Q: What are we starting from?

A: A 76-residue minibinder against an archaeal HEPN domain-containing protein. Every structure and outcome here is a computed prediction, with no experiment to confirm it.

Q: These are the sequences.

Target: MSTIEEAREELKRADHLIYVSLKYTRTCDIILNIFKRLIVAHEFAIDSSLDFFKNKKNSNVSVPDSKTSKAELLLKLKKNYKPHIDAYFLMKKIENSDFDRREEYRKHVTMISKIEPDKDYEVDVPKVMDFFEKTKEFVSLVEEDIS

Starting binder: QRVDLDKFEEKDFLTFARIAEKYPEFREAMRRFRGSEDPESGLREFLDVAYRGRGRYEGDPDMAEFERIYRKHMLN

A model of the two together, with the target as the first chain:
Amino acid sequence: MSTIEEAREELKRADHLIYVSLKYTRTCDIILNIFKRLIVAHEFAIDSSLDFFKNKKNSNVSVPDSKTSKAELLLKLKKNYKPHIDAYFLMKKIENSDFDRREEYRKHVTMISKIEPDKDYEVDVPKVMDFFEKTKEFVSLVEEDIS
Amino acid sequence: QRVDLDKFEEKDFLTFARIAEKYPEFREAMRRFRGSEDPESGLREFLDVAYRGRGRYEGDPDMAEFERIYRKHMLN
């Protein structure tokens, strides 16, 4: 299974978490699990894109070891990926921050992420859907660019 | 033994959350359900764990409501 196909598999897991698990369970735990799938999908797509550049004829690209440095390198190589790389970093910050839970088990379930001192970022179901759609767009863009 | 998630009401899940918050022995099963990729299996496991432990908590209205929900959906 290729790296871009692995990104597609993570998107299938996210789809299931959204339309099956979140539909019934409505917890911040599911929201976080969705974010984990979307972050990993980004990382597979980033790896796939960097492998494409590394394997180009006469490439001198040296791919770093860290996920952060990989994303930063890809942004230098493909400026039009910026909105997607920014979304990746935002999701990582949200996932790594403390959060409050609001209205769990109800349709307006919200994860309130403390991304910065005195600044909350609210992740409700529409926001989860927006991140999911944007991640699908990124994976599709990379797949097209490396084909 | 299949659990039909569509038969449970929003208030039922709030009852499950309250008993899991009160009683440590139910918390791990609730944790697994809260993040489950297979919510039918996760809910069934929680329901069975809580039903087996119910006798320790006789007199708690939340446990009484849990038992009513369990009997309605799992034994009938």
């Amino acid at each position: 299974m290729s790296t871009i196909e692995e990104a597609r598999e993570e998107l299938k897991r996210a789809d299931h978490l959204i339309y099956v698990s979140l539909k019934y369970t409505r917890t911040c735990d599911i929201i976080l699990n969705i974010f984990k799938r979307l972050i990993v999908a980004h990382e597979f797509a980033i790896d796939s894109s960097l492998d494409f550049f590394k394997n180009k004829k006469n490439s001198n690209v040296s791919v770093p070891d860290s996920k952060t440095s990989k994303a930063e390198l890809l942004l230098k190589l493909k400026k039009n990926y910026k909105p997607h790389i920014d979304a990746y970093f935002l999701m990582k910050k949200i996932e790594n921050s403390d959060f409050d839970r609001r209205e769990e088990y109800r349709k307006h379930v919200t994860m309130i992420s403390k991304i910065e001192p005195d600044k909350d970022y609210e992740v409700d179901v529409p926001k989860v859907m927006d991140f999911f759609e944007k991640t699908k767009e990124f994976v599709s863009l990379v797949e097209e660019d490396i084909s | 033994q299949r659990v039909d998630l569509d038969k449970f009401e929003e208030k039922d899940f709030l009852t499950f959350a309250r008993i899991a918050e009160k009683y440590p022995e139910f918390r791990e099963a609730m944790r697994r359900f809260r993040g489950s990729e297979d919510p039918e299996s996760g809910l069934r496991e929680f329901l069975d764990v809580a039903y087996r432990g119910r006798g320790r908590y006789e007199g708690d209205p939340d446990m009484a409501e849990f038992e009513r929900i369990y009997r309605k959906h799992m034994l009938n």

How does the binder sit?

A: Its Leu5 and Asp6 meet target Tyr24. In helix 1, Glu10 pairs with target Arg26 and Arg106, while Phe13, Leu14 and Ala17 surround target Tyr105. Helix 2 presents Phe33 and Arg34 to the target's Thr25–Asp29 stretch, and binder residues 35–39 lie along target helices.

Q: The first step mutates the binder with Lys22→Arg/Asp48→Asn, in helices 1 and 3. Neither old residue has a steady hold on the target. What happens?

A: It ranks better and becomes the best design so far, the base for further steps. Neither new residue engages the target, so contacts don't explain the gain.

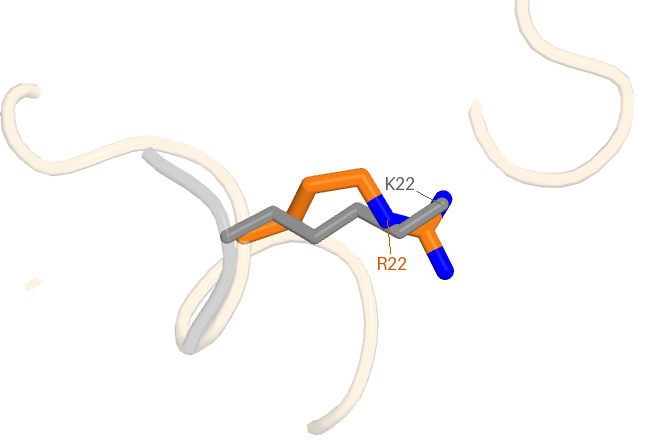
Lys22→Arg, with no target residue near enough to draw; close-ups show old side chains gray, new ones orange and target residues blue. The close-ups each come from a single predicted structure, whose polar contacts are dashed; some don't hold up in repeat predictions, and the text doesn't count them.

Q: Next is Leu14→Tyr/Arg34→Ala. Leu14 rests on target Tyr105. Arg34 forms salt bridges with target Asp29 and Glu104, and hydrogen bonds with Thr27 and Tyr105.

A: This ranks far worse, with no reliable placement on the target. Alanine cannot supply those salt bridges, a plausible cause, though Tyr14 may contribute.

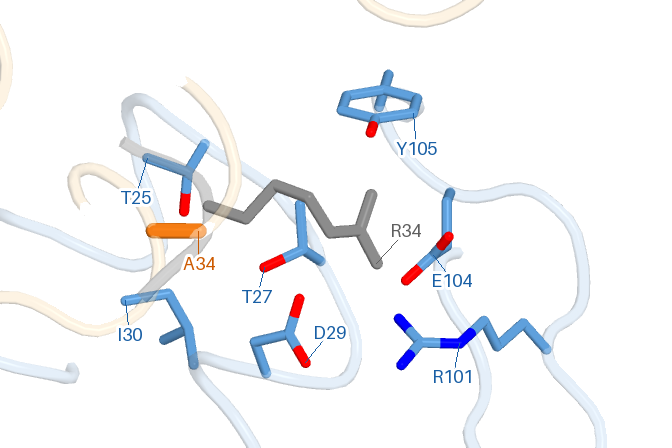
Arg34→Ala, near target Thr27, Asp29, Glu104 and Tyr105.

Q: What about Met30→Ile/Arg34→Leu, both in helix 2? Met30 only grazes target Tyr105, while Arg34 holds that polar network.

A: It underperforms badly in silico, and its position is uncertain. Leucine offers bulk without charge, probably a poor match for the acidic partners, although Ile30's effect is inseparable.

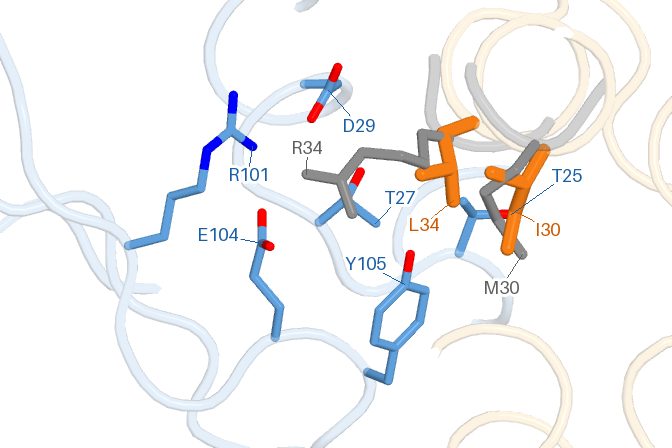
Arg34→Leu/Met30→Ile laid onto the earlier pose, near target Asp29, Glu104 and Tyr105.

Q: And Thr15→Leu/Arg31→Lys/Arg32→Lys? These sit in helices 1 and 2, without lasting target contacts.

A: The ranking is essentially unchanged, so the mutations are not kept. The replacements also stay clear of the target, and both lysines preserve the charge.

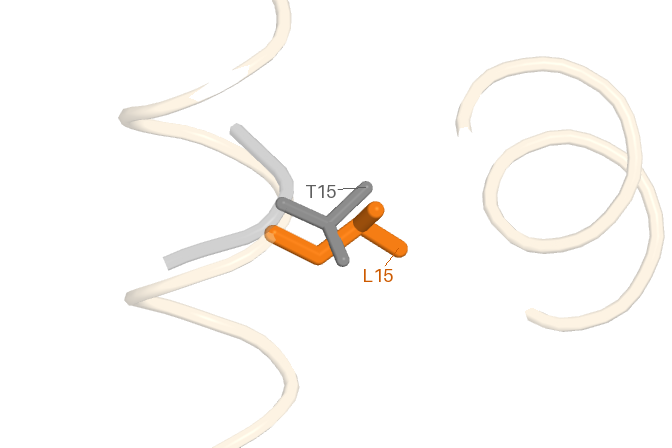
Thr15→Leu, with no target residue close enough to show.

Q: Now Thr15→Leu/Arg31→Lys/Gly42→Ser. Gly42, in helix 3, also lacks a steady target partner.

A: Superior by the score, this becomes the best design so far. None of the three gains a contact, and binder Glu37 loses a backbone hydrogen bond to target Ser21, so the interface offers no explanation. Serine might steady the helix, but the previous step also differed at position 32, so its role isn't isolated.

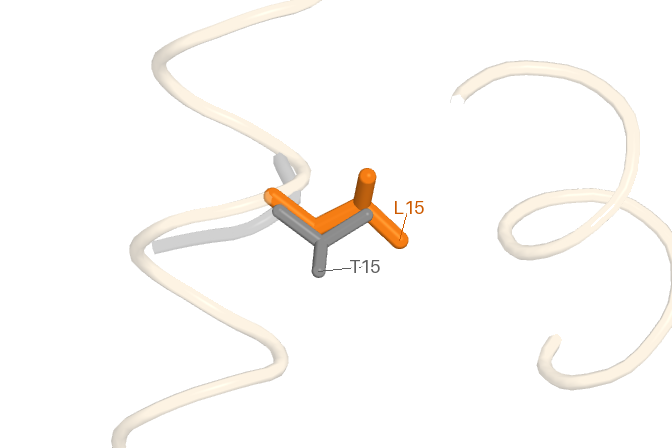
Thr15→Leu, with no target residue within drawing range.

Q: How does Glu10→Trp/Leu14→Ser fare? Glu10 now forms its salt bridge with target Arg106, and Leu14 leans on Tyr105.

A: It is far inferior by the score, and no dependable complex emerges. Losing either the charge pair or the nonpolar cover on the tyrosine could be responsible.

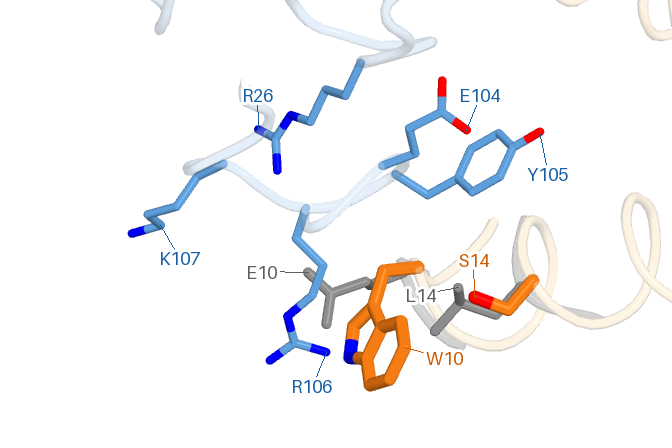
Glu10→Trp/Leu14→Ser, beside target Arg26, Tyr105 and Arg106.

Q: Then Phe33→Met/Glu37→Arg. Phe33 lies against target Thr25. Glu37, in a loop, pairs with target Arg13, touches Leu17 and has a backbone hydrogen bond with His16.

A: The design ranks far worse and cannot be placed with confidence. Its new arginine would face target Arg13, so repulsion is plausible, and Met33 also gives up a flat ring.

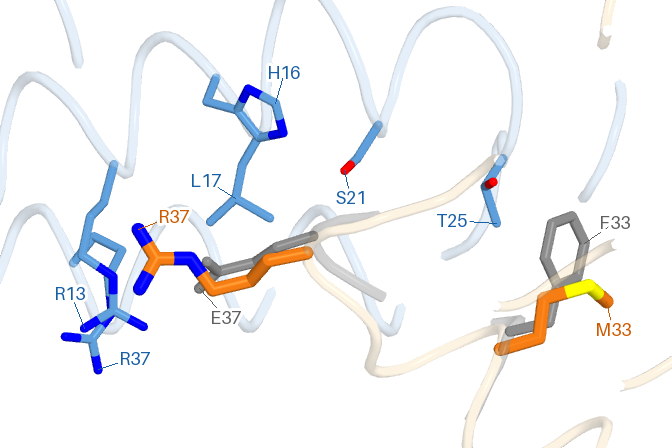
Glu37→Arg/Phe33→Met laid onto the earlier pose, near target Arg13, His16, Leu17 and Thr25.

Q: What of Leu14→Val/Asp38→Asn? Leu14 contacts target Tyr105, and loop residue Asp38 just brushes target Ser21.

A: It underperforms in silico. Val14 only skims target Tyr105 and Arg106, and Asn38 remains marginal. Binder Glu10 and Glu37 gain hydrogen bonds involving backbone, to target Lys107 and Ser21 respectively, but valine's shorter reach may cost more.

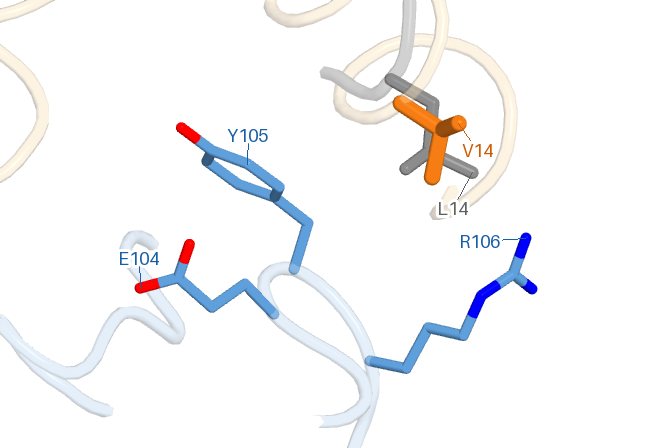
Leu14→Val, near target Glu104, Tyr105 and Arg106.

Q: Consider Ala17→Gly/Arg34→Lys. Ala17 nestles against target Tyr105, to which Arg34 donates a hydrogen bond.

A: That ranks far worse. Lys34 keeps the salt bridges but loses that hydrogen bond, and Gly17 hardly reaches the ring, though binder Leu14 gains contact with target Arg106. Both mutations loosen the hold on Tyr105, suggesting that charge alone is not enough here. Glycine may also weaken helix 1.

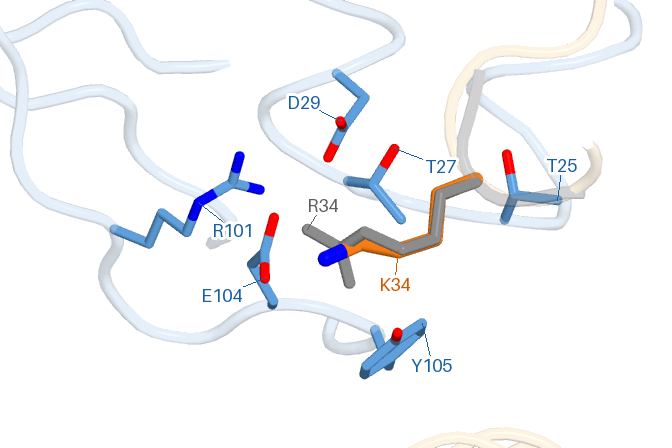
Arg34→Lys, near target Asp29, Glu104 and Tyr105.

Q: Next, Asp6→Asn/Ser36→Leu/Pro39→Met. Asp6 hydrogen-bonds to target Tyr24, Ser36 has a backbone hydrogen bond with target Ser21, and Pro39, in helix 3, touches target Val20 and Ser21.

A: By the score it is far inferior, with no trustworthy binding arrangement. Larger side chains at 36 and 39 may crowd the target helix, but no single mutation can be blamed.

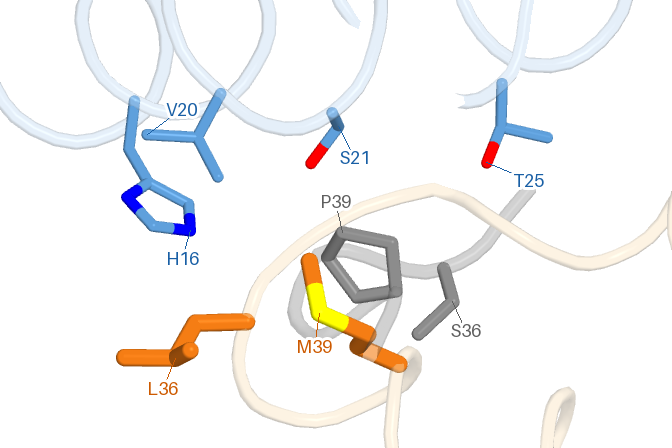
Pro39→Met/Ser36→Leu, near target His16, Val20 and Ser21.

Q: And Asp6→Met/Glu10→Trp/Phe13→Trp? The old residues meet target Tyr24, Arg106 and Tyr105, respectively.

A: It underperforms by a wide margin, leaving the docking unresolved. Two acidic side chains give way to bulky neutral ones, which probably suits this polar, positively charged edge poorly.

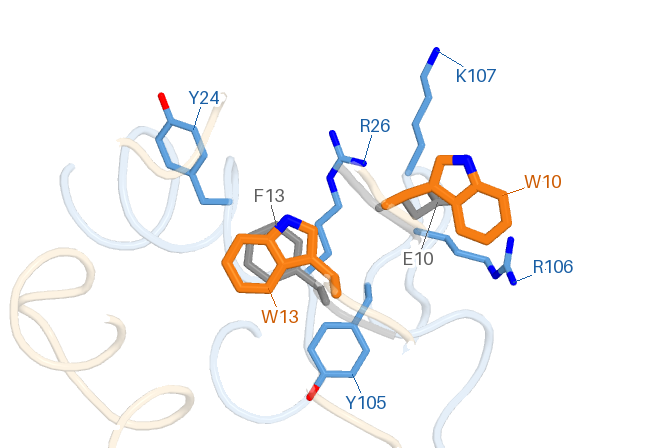
Glu10→Trp/Phe13→Trp laid onto the earlier pose, near target Arg26, Tyr105 and Arg106.

Q: What does Phe33→His/Glu37→Asp do? Phe33 contacts target Thr25, and Glu37 spans target Arg13, His16 and Leu17.

A: It ranks far worse, without a credible placement. Aspartate keeps the charge but may be too short to reach Arg13 or cover Leu17. This step alone cannot separate that from the histidine's effect.

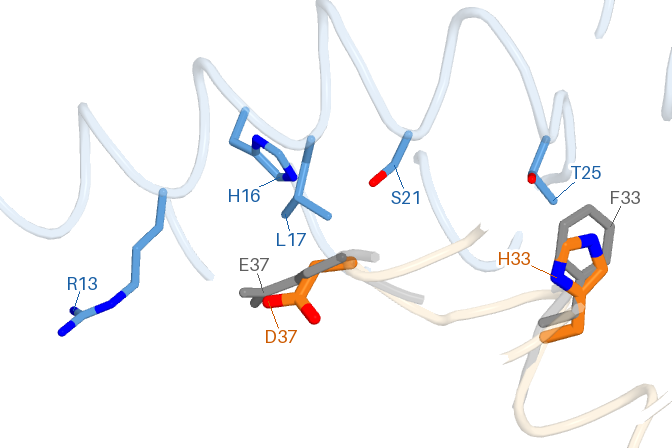
Glu37→Asp/Phe33→His, near target Arg13, Leu17 and Thr25.

Q: Now Ala17→Lys/Phe33→Tyr, where the old residues touch target Tyr105 and Thr25, respectively.

A: The result is far inferior by the score. Lys17 still contacts Tyr105, and Tyr33 adds a hydrogen bond to Thr25, so lost contacts don't explain it. A long, charged side chain may fit poorly in alanine's place.

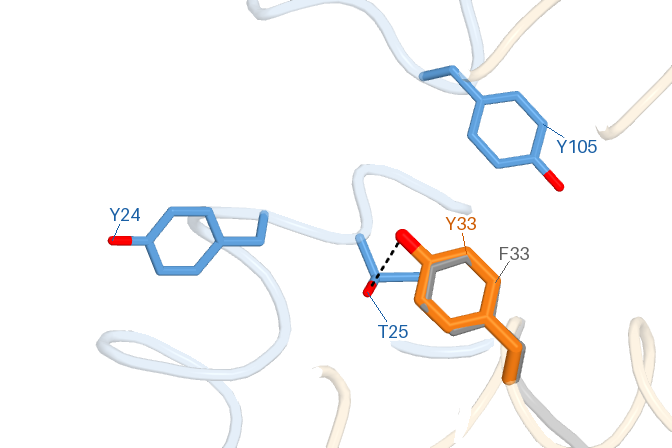
Phe33→Tyr, near target Tyr24, Thr25 and Tyr105.

Q: How about Asp6→Trp/Phe33→Tyr? Asp6 both touches and hydrogen-bonds to target Tyr24, while Phe33 sits against Thr25.

A: This ranks worse. Trp6 keeps the contact but loses the hydrogen bond, which may be the cost. Tyr33 again bonds to Thr25, yet neither design carrying it benefits overall.

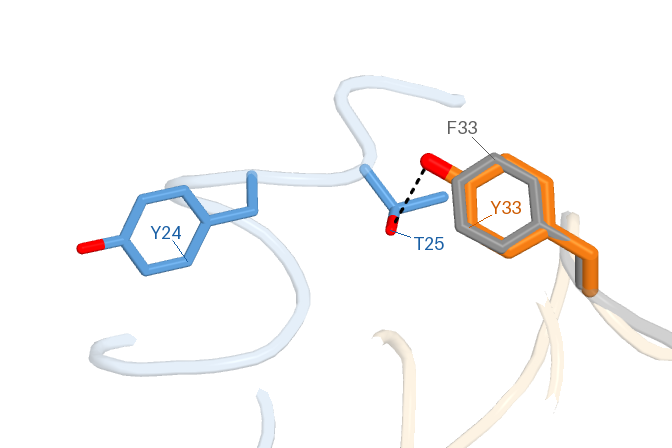
Phe33→Tyr, beside target Tyr24 and Thr25.

Q: Then Glu10→Asp/Arg34→Gly. Glu10 pairs with target Arg106, and Arg34 with target Asp29 and Glu104.

A: It underperforms severely in silico, and where it would sit is unclear. Glycine removes the arginine's side-chain network and aspartate shortens the acid's reach, so both charged anchors may suffer.

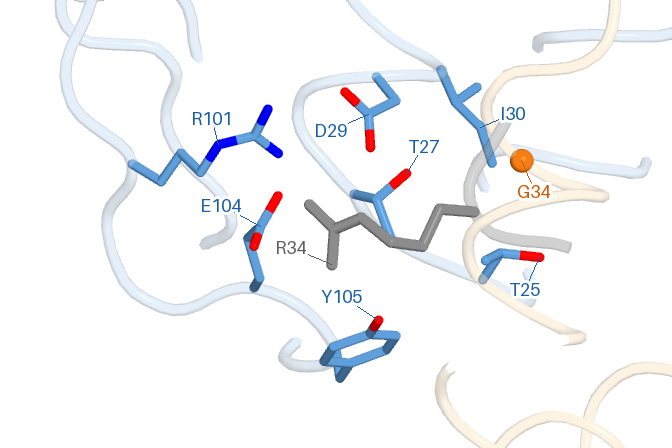
Arg34→Gly, near target Thr27, Asp29, Glu104 and Tyr105.

Q: And Phe33→His/Glu37→Met? Again, Phe33 meets target Thr25, while Glu37 pairs with target Arg13 and contacts His16 and Leu17.

A: It outperforms the best design so far in silico and replaces it. His33 keeps the Thr25 contact. Met37 gives up the salt bridge but lies along Arg13, His16 and Leu17, with backbone hydrogen bonds to His16 and Ser21. The Phe33→His/Glu37→Asp design differs only at 37, so methionine is clearly favored over aspartate, probably for its longer, nonpolar reach. The gain over the original pair cannot be divided between the two mutations.

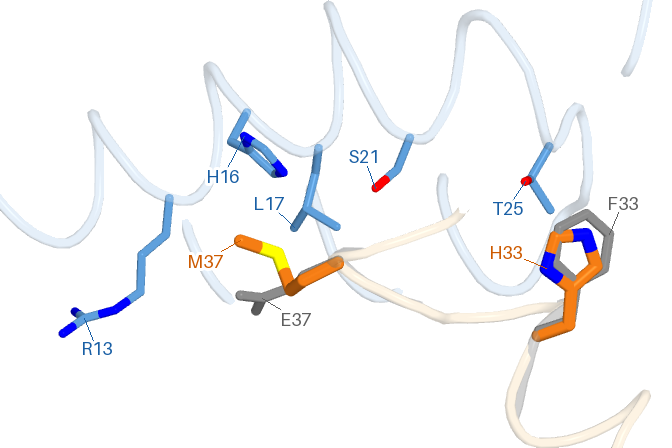
Glu37→Met/Phe33→His, near target Arg13, His16, Leu17, Ser21 and Thr25.

Q: Which design is best overall?

A: That one, which ranks far better than the start and has a confidently predicted interface. It carries Lys22→Arg/Asp48→Asn, Thr15→Leu/Arg31→Lys/Gly42→Ser and Phe33→His/Glu37→Met.

Final binder: QRVDLDKFEEKDFLLFARIAERYPEFREAMKRHRGSMDPESSLREFLNVAYRGRGRYEGDPDMAEFERIYRKHMLN

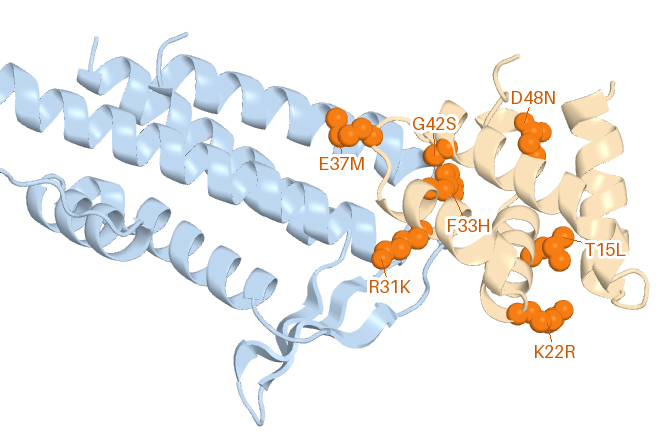
The final complex, with the target pale blue, the binder pale orange and side chains that differ from the start as orange spheres.

Q: What does this target want from a binder?

A: The predictions favor arginine at binder position 34, linking target Asp29, Glu104 and Tyr105, and glutamate at 10, facing target Arg26 and Arg106. They favor nonpolar cover on Tyr105 from binder Phe13, Leu14 and a small Ala17, with Leu5 and a hydrogen-bonding Asp6 at target Tyr24. Compact Ser36 and Pro39 suit the target helix around Ser21. Position 33 accepts phenylalanine or histidine against target Thr25, and the best design puts a long, uncharged methionine at 37, over target Leu17.

Mutations came in groups, so individual roles are inferred. Still, the predictions argue against replacing Arg34, even with lysine, shortening Glu10 or Leu14, adding tryptophan at 6, 10 or 13, and putting arginine or aspartate at 37.